The target was a bacterial DUF4160 domain-containing protein, possibly a single domain of a longer chain. Its site centred on a helix bearing both arginines and glutamates, flanked by loops and aromatic strand residues.

Target sequence: MSELSRFLGIVVFMYFNEHNPPHVHIRYNEFRAVMDIHSFNILDGHLPARVRGLAEEWMELHQAELLSMWESKEFHKIAPLV

Starting minibinder, 73 residues: QEKPESADEFIEAIRKRNRGMSYRRLLELLSEKVGFPLDLDFASEEDDKKFEERLLKFAQTVTLEEAEAIIAQ

Folding the sequences together gives this model.
């Protein structure tokens, strides 16, 4: 597991060697979700609507970098949304 | 025809019909129209729950077409 970013109480991380489609894990308080990097759809879990909006905005800004890290499996920190 | 079971389900249904609108922008519009001013960057867990409850109640009173018309005002 590698933490990619943290902002507004939201933690974004990625696991090694997970199956496609490319995705990130989101944590916010007691909520957790898996979000698709291409579509931003929730693949599993739940988030408050506000939190999903913030996560999607961050993912859109960094989509190319997220896809690159998924493919290479070489993870690094990404700038927070704020 | 089928009513959503969650706020997220309702929002996604609208987004599928309005592909040029971001999730955040849609929440801004819905927050205004349902009379629940939610700070999209800073809200308590309680505010998130109350907003989603209000939005789901609104979703029970409209069709998707009606919701889209209201948002477009």
């Amino acid at each position: 597991m590698s933490e990619l970013s943290r902002f507004l109480g939201i933690v974004v991380f990625m696991y090694f060697n997970e199956h496609n489609p490319p995705h990130v894990h989101i944590r916010y308080n007691e909520f957790r979700a898996v979000m698709d990097i291409h579509s931003f759809n929730i693949l599993d879990g739940h988030l408050p609507a506000r939190v999903r909006g913030l996560a999607e905005e961050w993912m859109e800004l960094h989509q190319a970098e997220l896809l690159s890290m998924w493919e290479s499996k070489e993870f690094h920190k990404i700038a927070p949304l704020v | 025809q089928e009513k959503p079971e969650s706020a997220d389900e309702f929002i996604e249904a609208i987004r599928k019909r309005n592909r040029g609108m971001s999730y955040r922008r849609l929440l801004e519009l819905l927050s205004e129209k349902v009379g629940f001013p939610l700070d999209l960057d800073f809200a308590s867990e309680e505010d998130d729950k109350k907003f989603e409850e209000r939005l789901l109640k609104f979703a029970q009173t409209v069709t998707l077409e009606e919701a889209e018309a209201i948002i477009a005002q």

The target helix offered a small nonpolar spot at A49, positive charges at R50 and R52, and an acidic stretch at E56, E57 and E60. Target L8, Y28, F31, N41 and L81 lay around it. All structures and binding outcomes here were predicted by computer, and none was measured. Each variant was made from, and compared with, the best design up to that point, called the reference. Mutations always refer to the binder.

## Variant 1: E12D, R24M, L38A, D39L

In the starting design, binder E12 and R24 formed salt bridges with target R52 and E57, respectively. Binder L38 rested against target R50, which D39 only grazed. The variant came out behind in the prediction. D12 kept its bridge, M24 lay against target G53, L54 and E57, and L39 met R50, but binder A38 and A43 lost hold of R50. The new nonpolar contacts apparently did not repay what was given up.

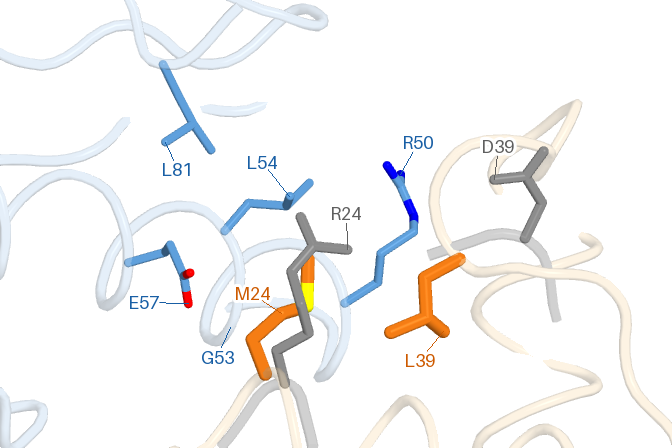
R24M and D39L near target R50, G53, L54 and E57, with old side chains gray, new ones orange and target residues blue. Dashes in these pictures mark polar contacts in a single prediction; some don't hold up in repeat predictions, and the text doesn't count them.

## Variant 2: R24V, L40Y, D48E

Binder R24 paired with target E57, L40 brushed target R50 and L54, and D48 lay against target P48 while bridging to R50. This combination fell far behind, with no reliable bound arrangement. Removing the arginine or lengthening the acid may have disrupted charge pairing.

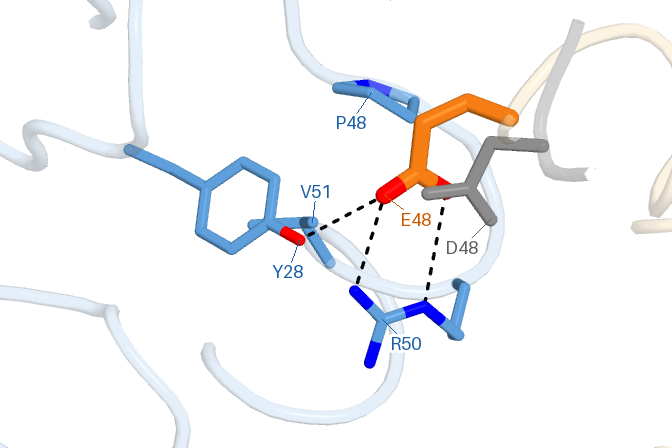
D48E beside target Y28, P48 and R50.

## Variant 3: E12R, L38I, F42Y

Binder E12 was paired with target R52, while L38 and F42 leaned on target R50 and L8, respectively. The prediction put this variant ahead, and it became the reference.

Despite the like charge of target R52 alongside it, R12 formed a salt bridge with target E56 and hydrogen bonds to N41 and the S39 backbone. Binder R15 switched from target E56 to E60, and binder Y23 gained a hydrogen bond to E56. I38 stayed on target R50, while Y42 made only glancing contacts. Arginine's reach and hydrogen-bond donors probably explained the gain, though E12R was not tested alone.

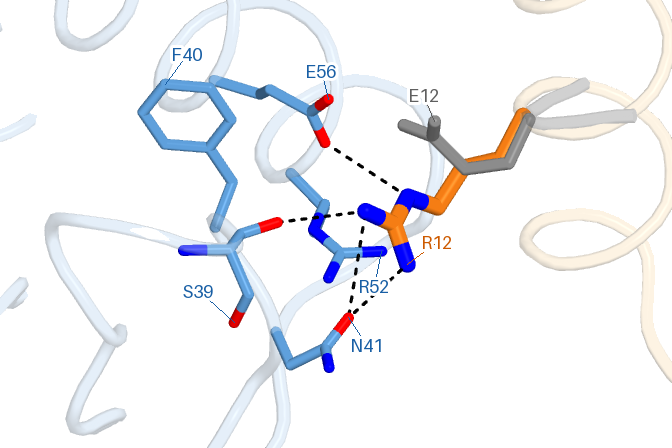
E12R among target S39, N41, R52 and E56, with the old binder overlaid on the new pose.

## Variant 4: R12E, R17F, L64E

Binder R12 linked target S39, N41 and E56, whereas R17 and L64 had no lasting target contact. The variant came out far behind. E12 regained the bridge to target R52 but sat near the like-charged E56, and binder D8 lost its own bridge to R52. Dismantling the R12 network was a likely cause, although the other mutations could have affected the fold.

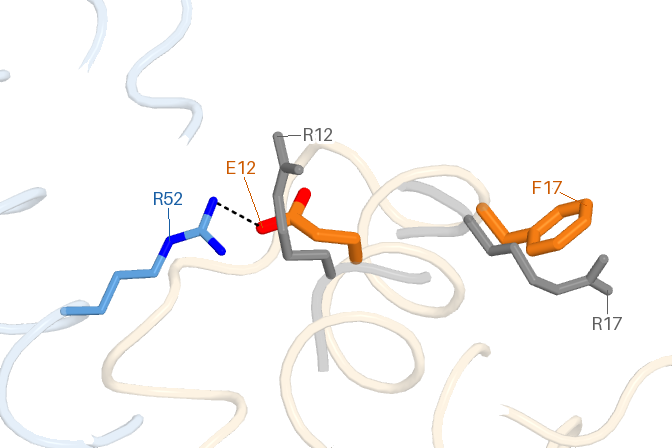
R12E and R17F with target R52, the old binder overlaid on the new pose.

## Variant 5: R15L, R24Q, E52D

Binder R15 bridged to target E60, R24 shared a backbone hydrogen bond with target E57, and E52 hydrogen-bonded to the backbone of target A49. Replacing them left the design far behind and without a dependable pose. Less positive charge facing the acidic stretch, or an aspartate too short to reach A49, could have been responsible.

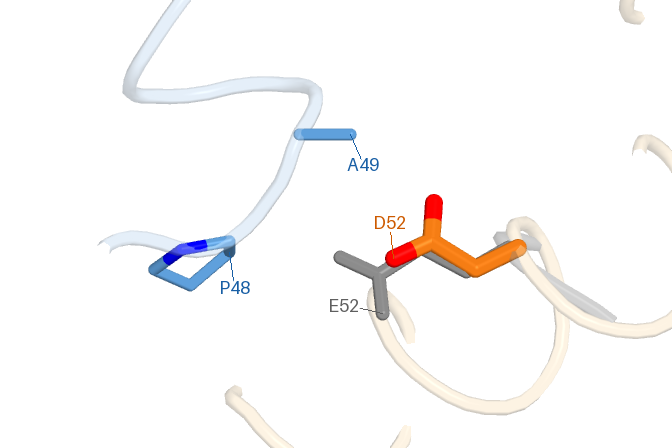
E52D near target P48 and A49, overlaid on the reference pose.

## Variant 6: R12E, Y42N, V62I

Binder R12 held its network around target N41 and E56, Y42 skimmed target Y28 and R50, and V62 made no stable contact. In the prediction, this set finished far behind. E12 bridged only to target R52, N42 made no steady contact, and binder Y23 lost its hydrogen bonds to target E56 and E57. A repeat setback with different companion mutations strengthened the case for arginine at position 12.

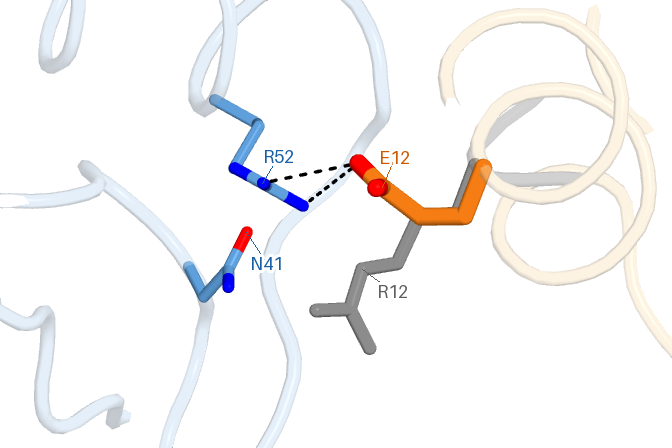
R12E near target N41 and R52, with the old binder overlaid on the new pose.

## Variant 7: I11L, D41E, A43E

Binder I11 lightly touched target A49, D41 rested on target L8, and A43 on target R50. The variant came out ahead and was carried forward. L11 and E41 kept similar contacts, while E43 added a backbone hydrogen bond to target Y28. Binder R24 also gained a salt bridge to target E57 and contact with L81. The benefit may have come from a small resettling across the interface.

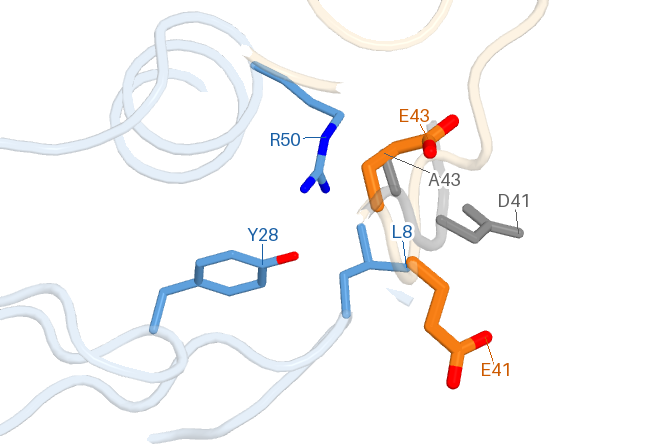
D41E and A43E beside target L8, Y28 and R50.

## Variant 8: A7V, D8R, E43Y

Binder A7 grazed target A49, D8 bridged to target R52, and E43 contacted target Y28 and R50. The result lay far behind the reference, and the binder could not be placed with confidence. D8R plausibly turned an attraction to R52 into repulsion, though the added bulk at positions 7 and 43 may also have mattered.

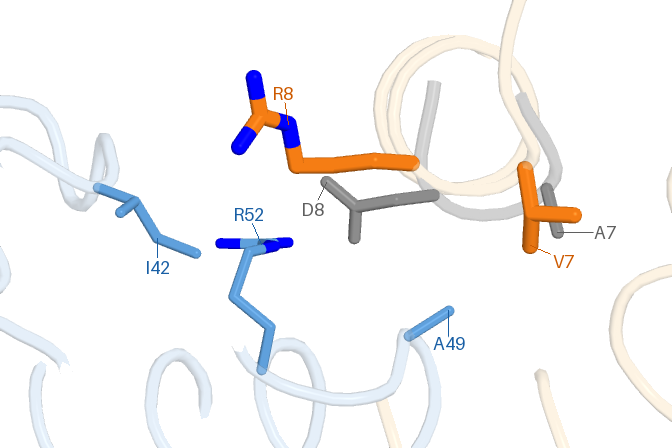
D8R and A7V near target A49 and R52, overlaid on the reference pose.

## Variant 9: E45W, D48M, E52V

On the binder's third helix, E45 lay against target F31 near E30, D48 paired with target R50, and E52 bonded to the target A49 backbone. This variant landed far behind, with no credible docking. The hydrophobic replacements could supply neither the salt bridge nor the same hydrogen bond, which probably outweighed any relief of repulsion from target E30.

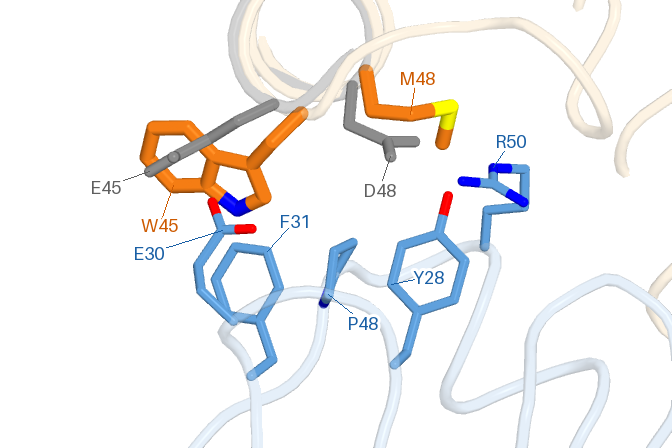
E45W and D48M near target E30, F31, P48 and R50, overlaid on the reference pose.

## Variant 10: D8K, L11A, R12P, E43R

Binder D8 and R12 bridged to target R52 and E56, respectively, L11 brushed target A49, and E43 lay on target R50. The prediction placed the variant far behind and left its pose unresolved. Proline could have distorted the first helix, and the new positive charges would have faced target arginines.

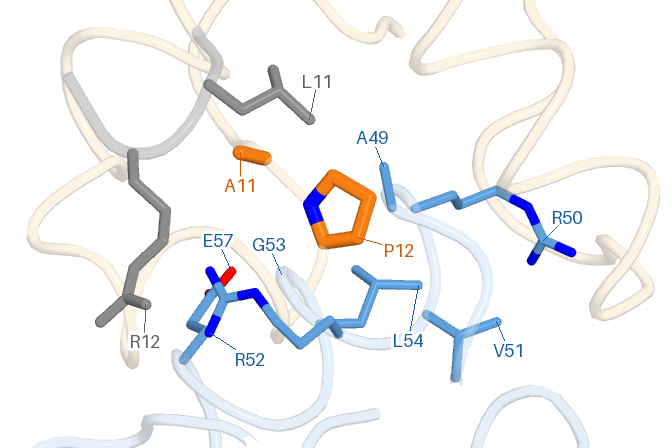
R12P and L11A by the target helix around A49, R52 and G53, overlaid on the reference pose.

## Variant 11: R24K, D48S, E52Q

Binder R24 bridged to target E57 while lying against L54, L81 and V82. Binder D48 and E52 engaged target R50 and A49, respectively. Although the replacements were all polar, the design came out far behind, with no trustworthy pose. Losing the acid opposite R50 was one likely cause, and lysine may not have reproduced arginine's broad contact.

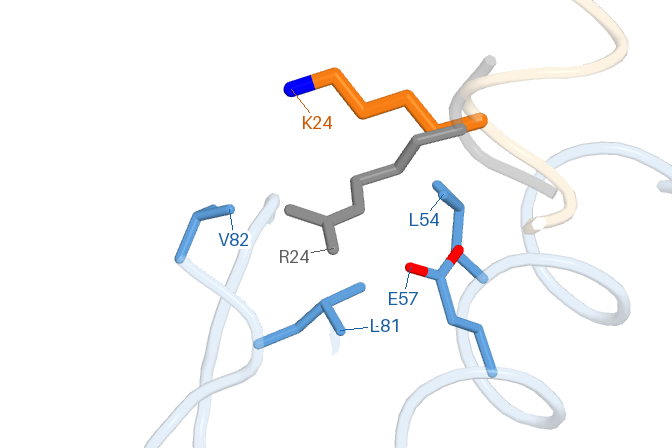
R24K among target L54, E57, L81 and V82, overlaid on the reference pose.

## Variant 12: R12E, L40P, E41D

Binder R12 reached target S39, N41 and E56, L40 shared a backbone hydrogen bond with target R50, and E41 touched target L8. These mutations dropped the design far behind, and no reliable complex emerged. The charge reversal presumably cost the R12 network again, while proline may have constrained the loop.

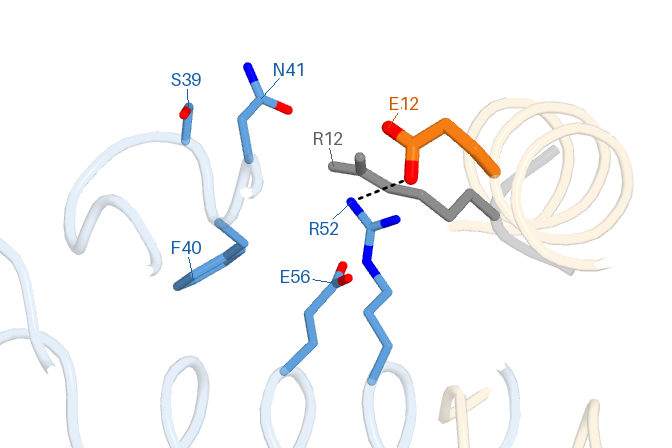
R12E with target S39, N41, R52 and E56.

## Variant 13: L40E, Y42L, E43L

In the binder loop, L40 and E43 had backbone hydrogen bonds with target R50 and Y28, respectively, while Y42 only skimmed that surface. The variant came out behind. L42 settled against target Y28 and L43 added a backbone bond with target N29, but E40 lost the bond to R50. Binder R24 also lost its bridge to target E57, and R12 its bond to target S39. Local gains seemed to come at the expense of the wider interface.

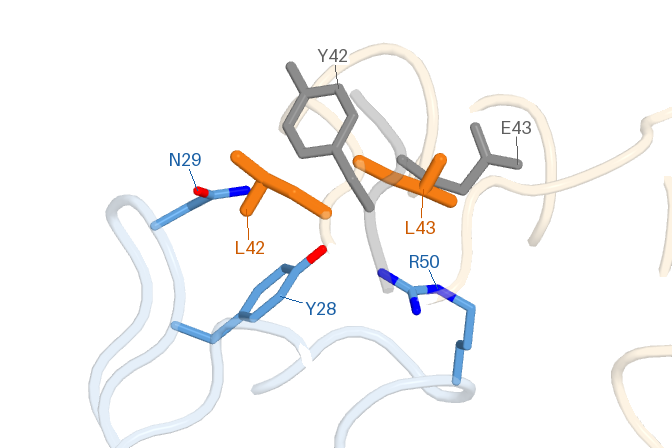
E43L and Y42L beside target Y28, N29 and R50.

## Variant 14: N18L, L29K, E43A, R54K

Of these binder residues, only E43 steadily touched the target, at Y28 and R50. This variant moved ahead in the prediction and became the reference. A43 kept the backbone bond to Y28 without resting on R50, and the other new residues stayed off the interface. The contacts did not explain the gain.

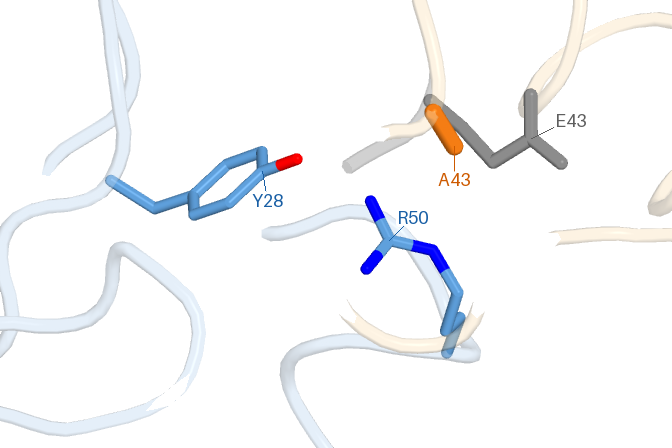
E43A beside target Y28 and R50.

## Variant 15: A43I, E45N, D48R

Binder A43 bonded to target Y28, E45 lay on target F31, and D48 paired with target R50. The design ended far behind, its placement uncertain. An arginine facing R50 probably replaced attraction with repulsion, although the accompanying mutations could have contributed.

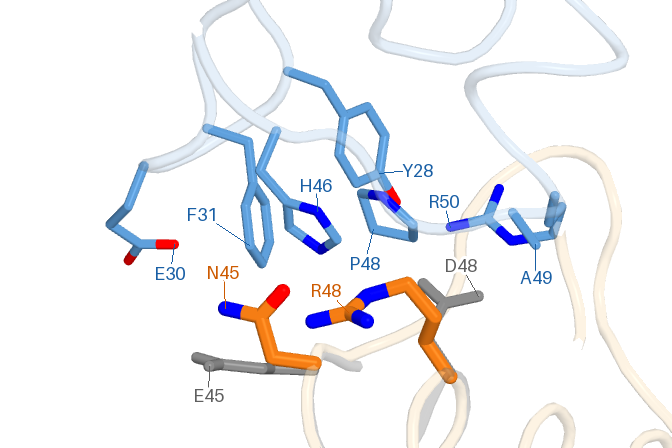
D48R and E45N near target E30, F31, P48 and R50, overlaid on the reference pose.

## Variant 16: D8V, A43D, D48M

Binder D8 and D48 bridged to target R52 and R50, respectively, and A43 bonded to target Y28. The variant came out far behind, with no convincing bound structure. Both arginines were deprived of their aspartate partners, and the new acid at position 43 apparently could not compensate.

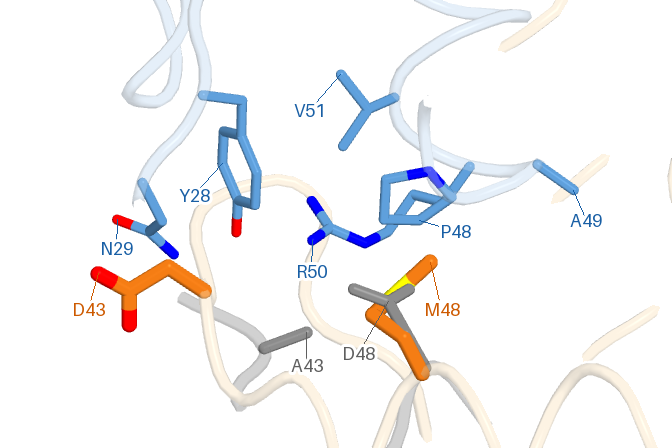
D48M and A43D near target Y28, P48 and R50, overlaid on the reference pose.

## The resulting design

Variant 14 was the best overall, far ahead of the start in predicted binding and with a confidently modelled interface. It carried I11L, E12R, N18L, L29K, L38I, D41E, F42Y and R54K, with position 43 back at alanine.

Final sequence: QEKPESADEFLRAIRKRLRGMSYRRLLEKLSEKVGFPIDLEYASEEDDKKFEEKLLKFAQTVTLEEAEAIIAQ

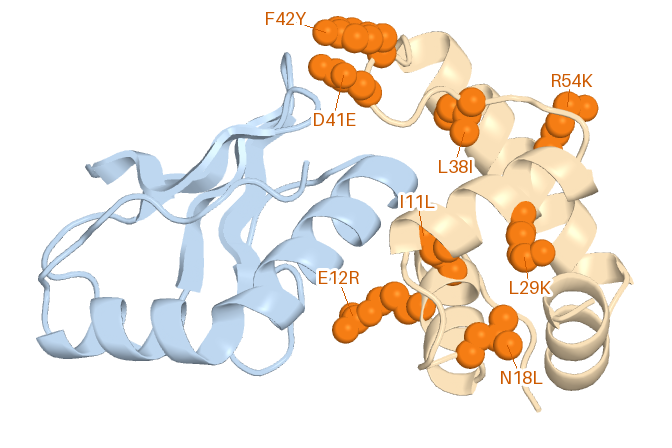
The whole complex, with the target pale blue, the binder pale orange and side chains that differ from the start as orange spheres.

Because mutations always came in groups, preferences at single positions remained inferences. On the target's basic side, the predictions favored binder acids: D8 against target R52, D48 against target R50, and E52 reaching the backbone of target A49. Every variant that altered one of these fell far behind, even those that kept the charge with D48E or E52D.

Along the target's acidic stretch, they favored arginines: binder R12 linking target E56, N41 and S39, R15 meeting target E60, and R24 pairing with target E57 while covering L54, L81 and V82. Aromatic and aliphatic side chains filled the space between, with binder Y23 over target G53 and E56, L11 on target A49, and L27 and I38 against target R50.

In the binder loop, the favored designs kept backbone hydrogen bonds from L40 to target R50 and from alanine or glutamate at position 43 to target Y28. The predictions argued against reversing the paired charges, trading salt bridges for hydrophobic contact, and placing proline at binder position 12 or 40.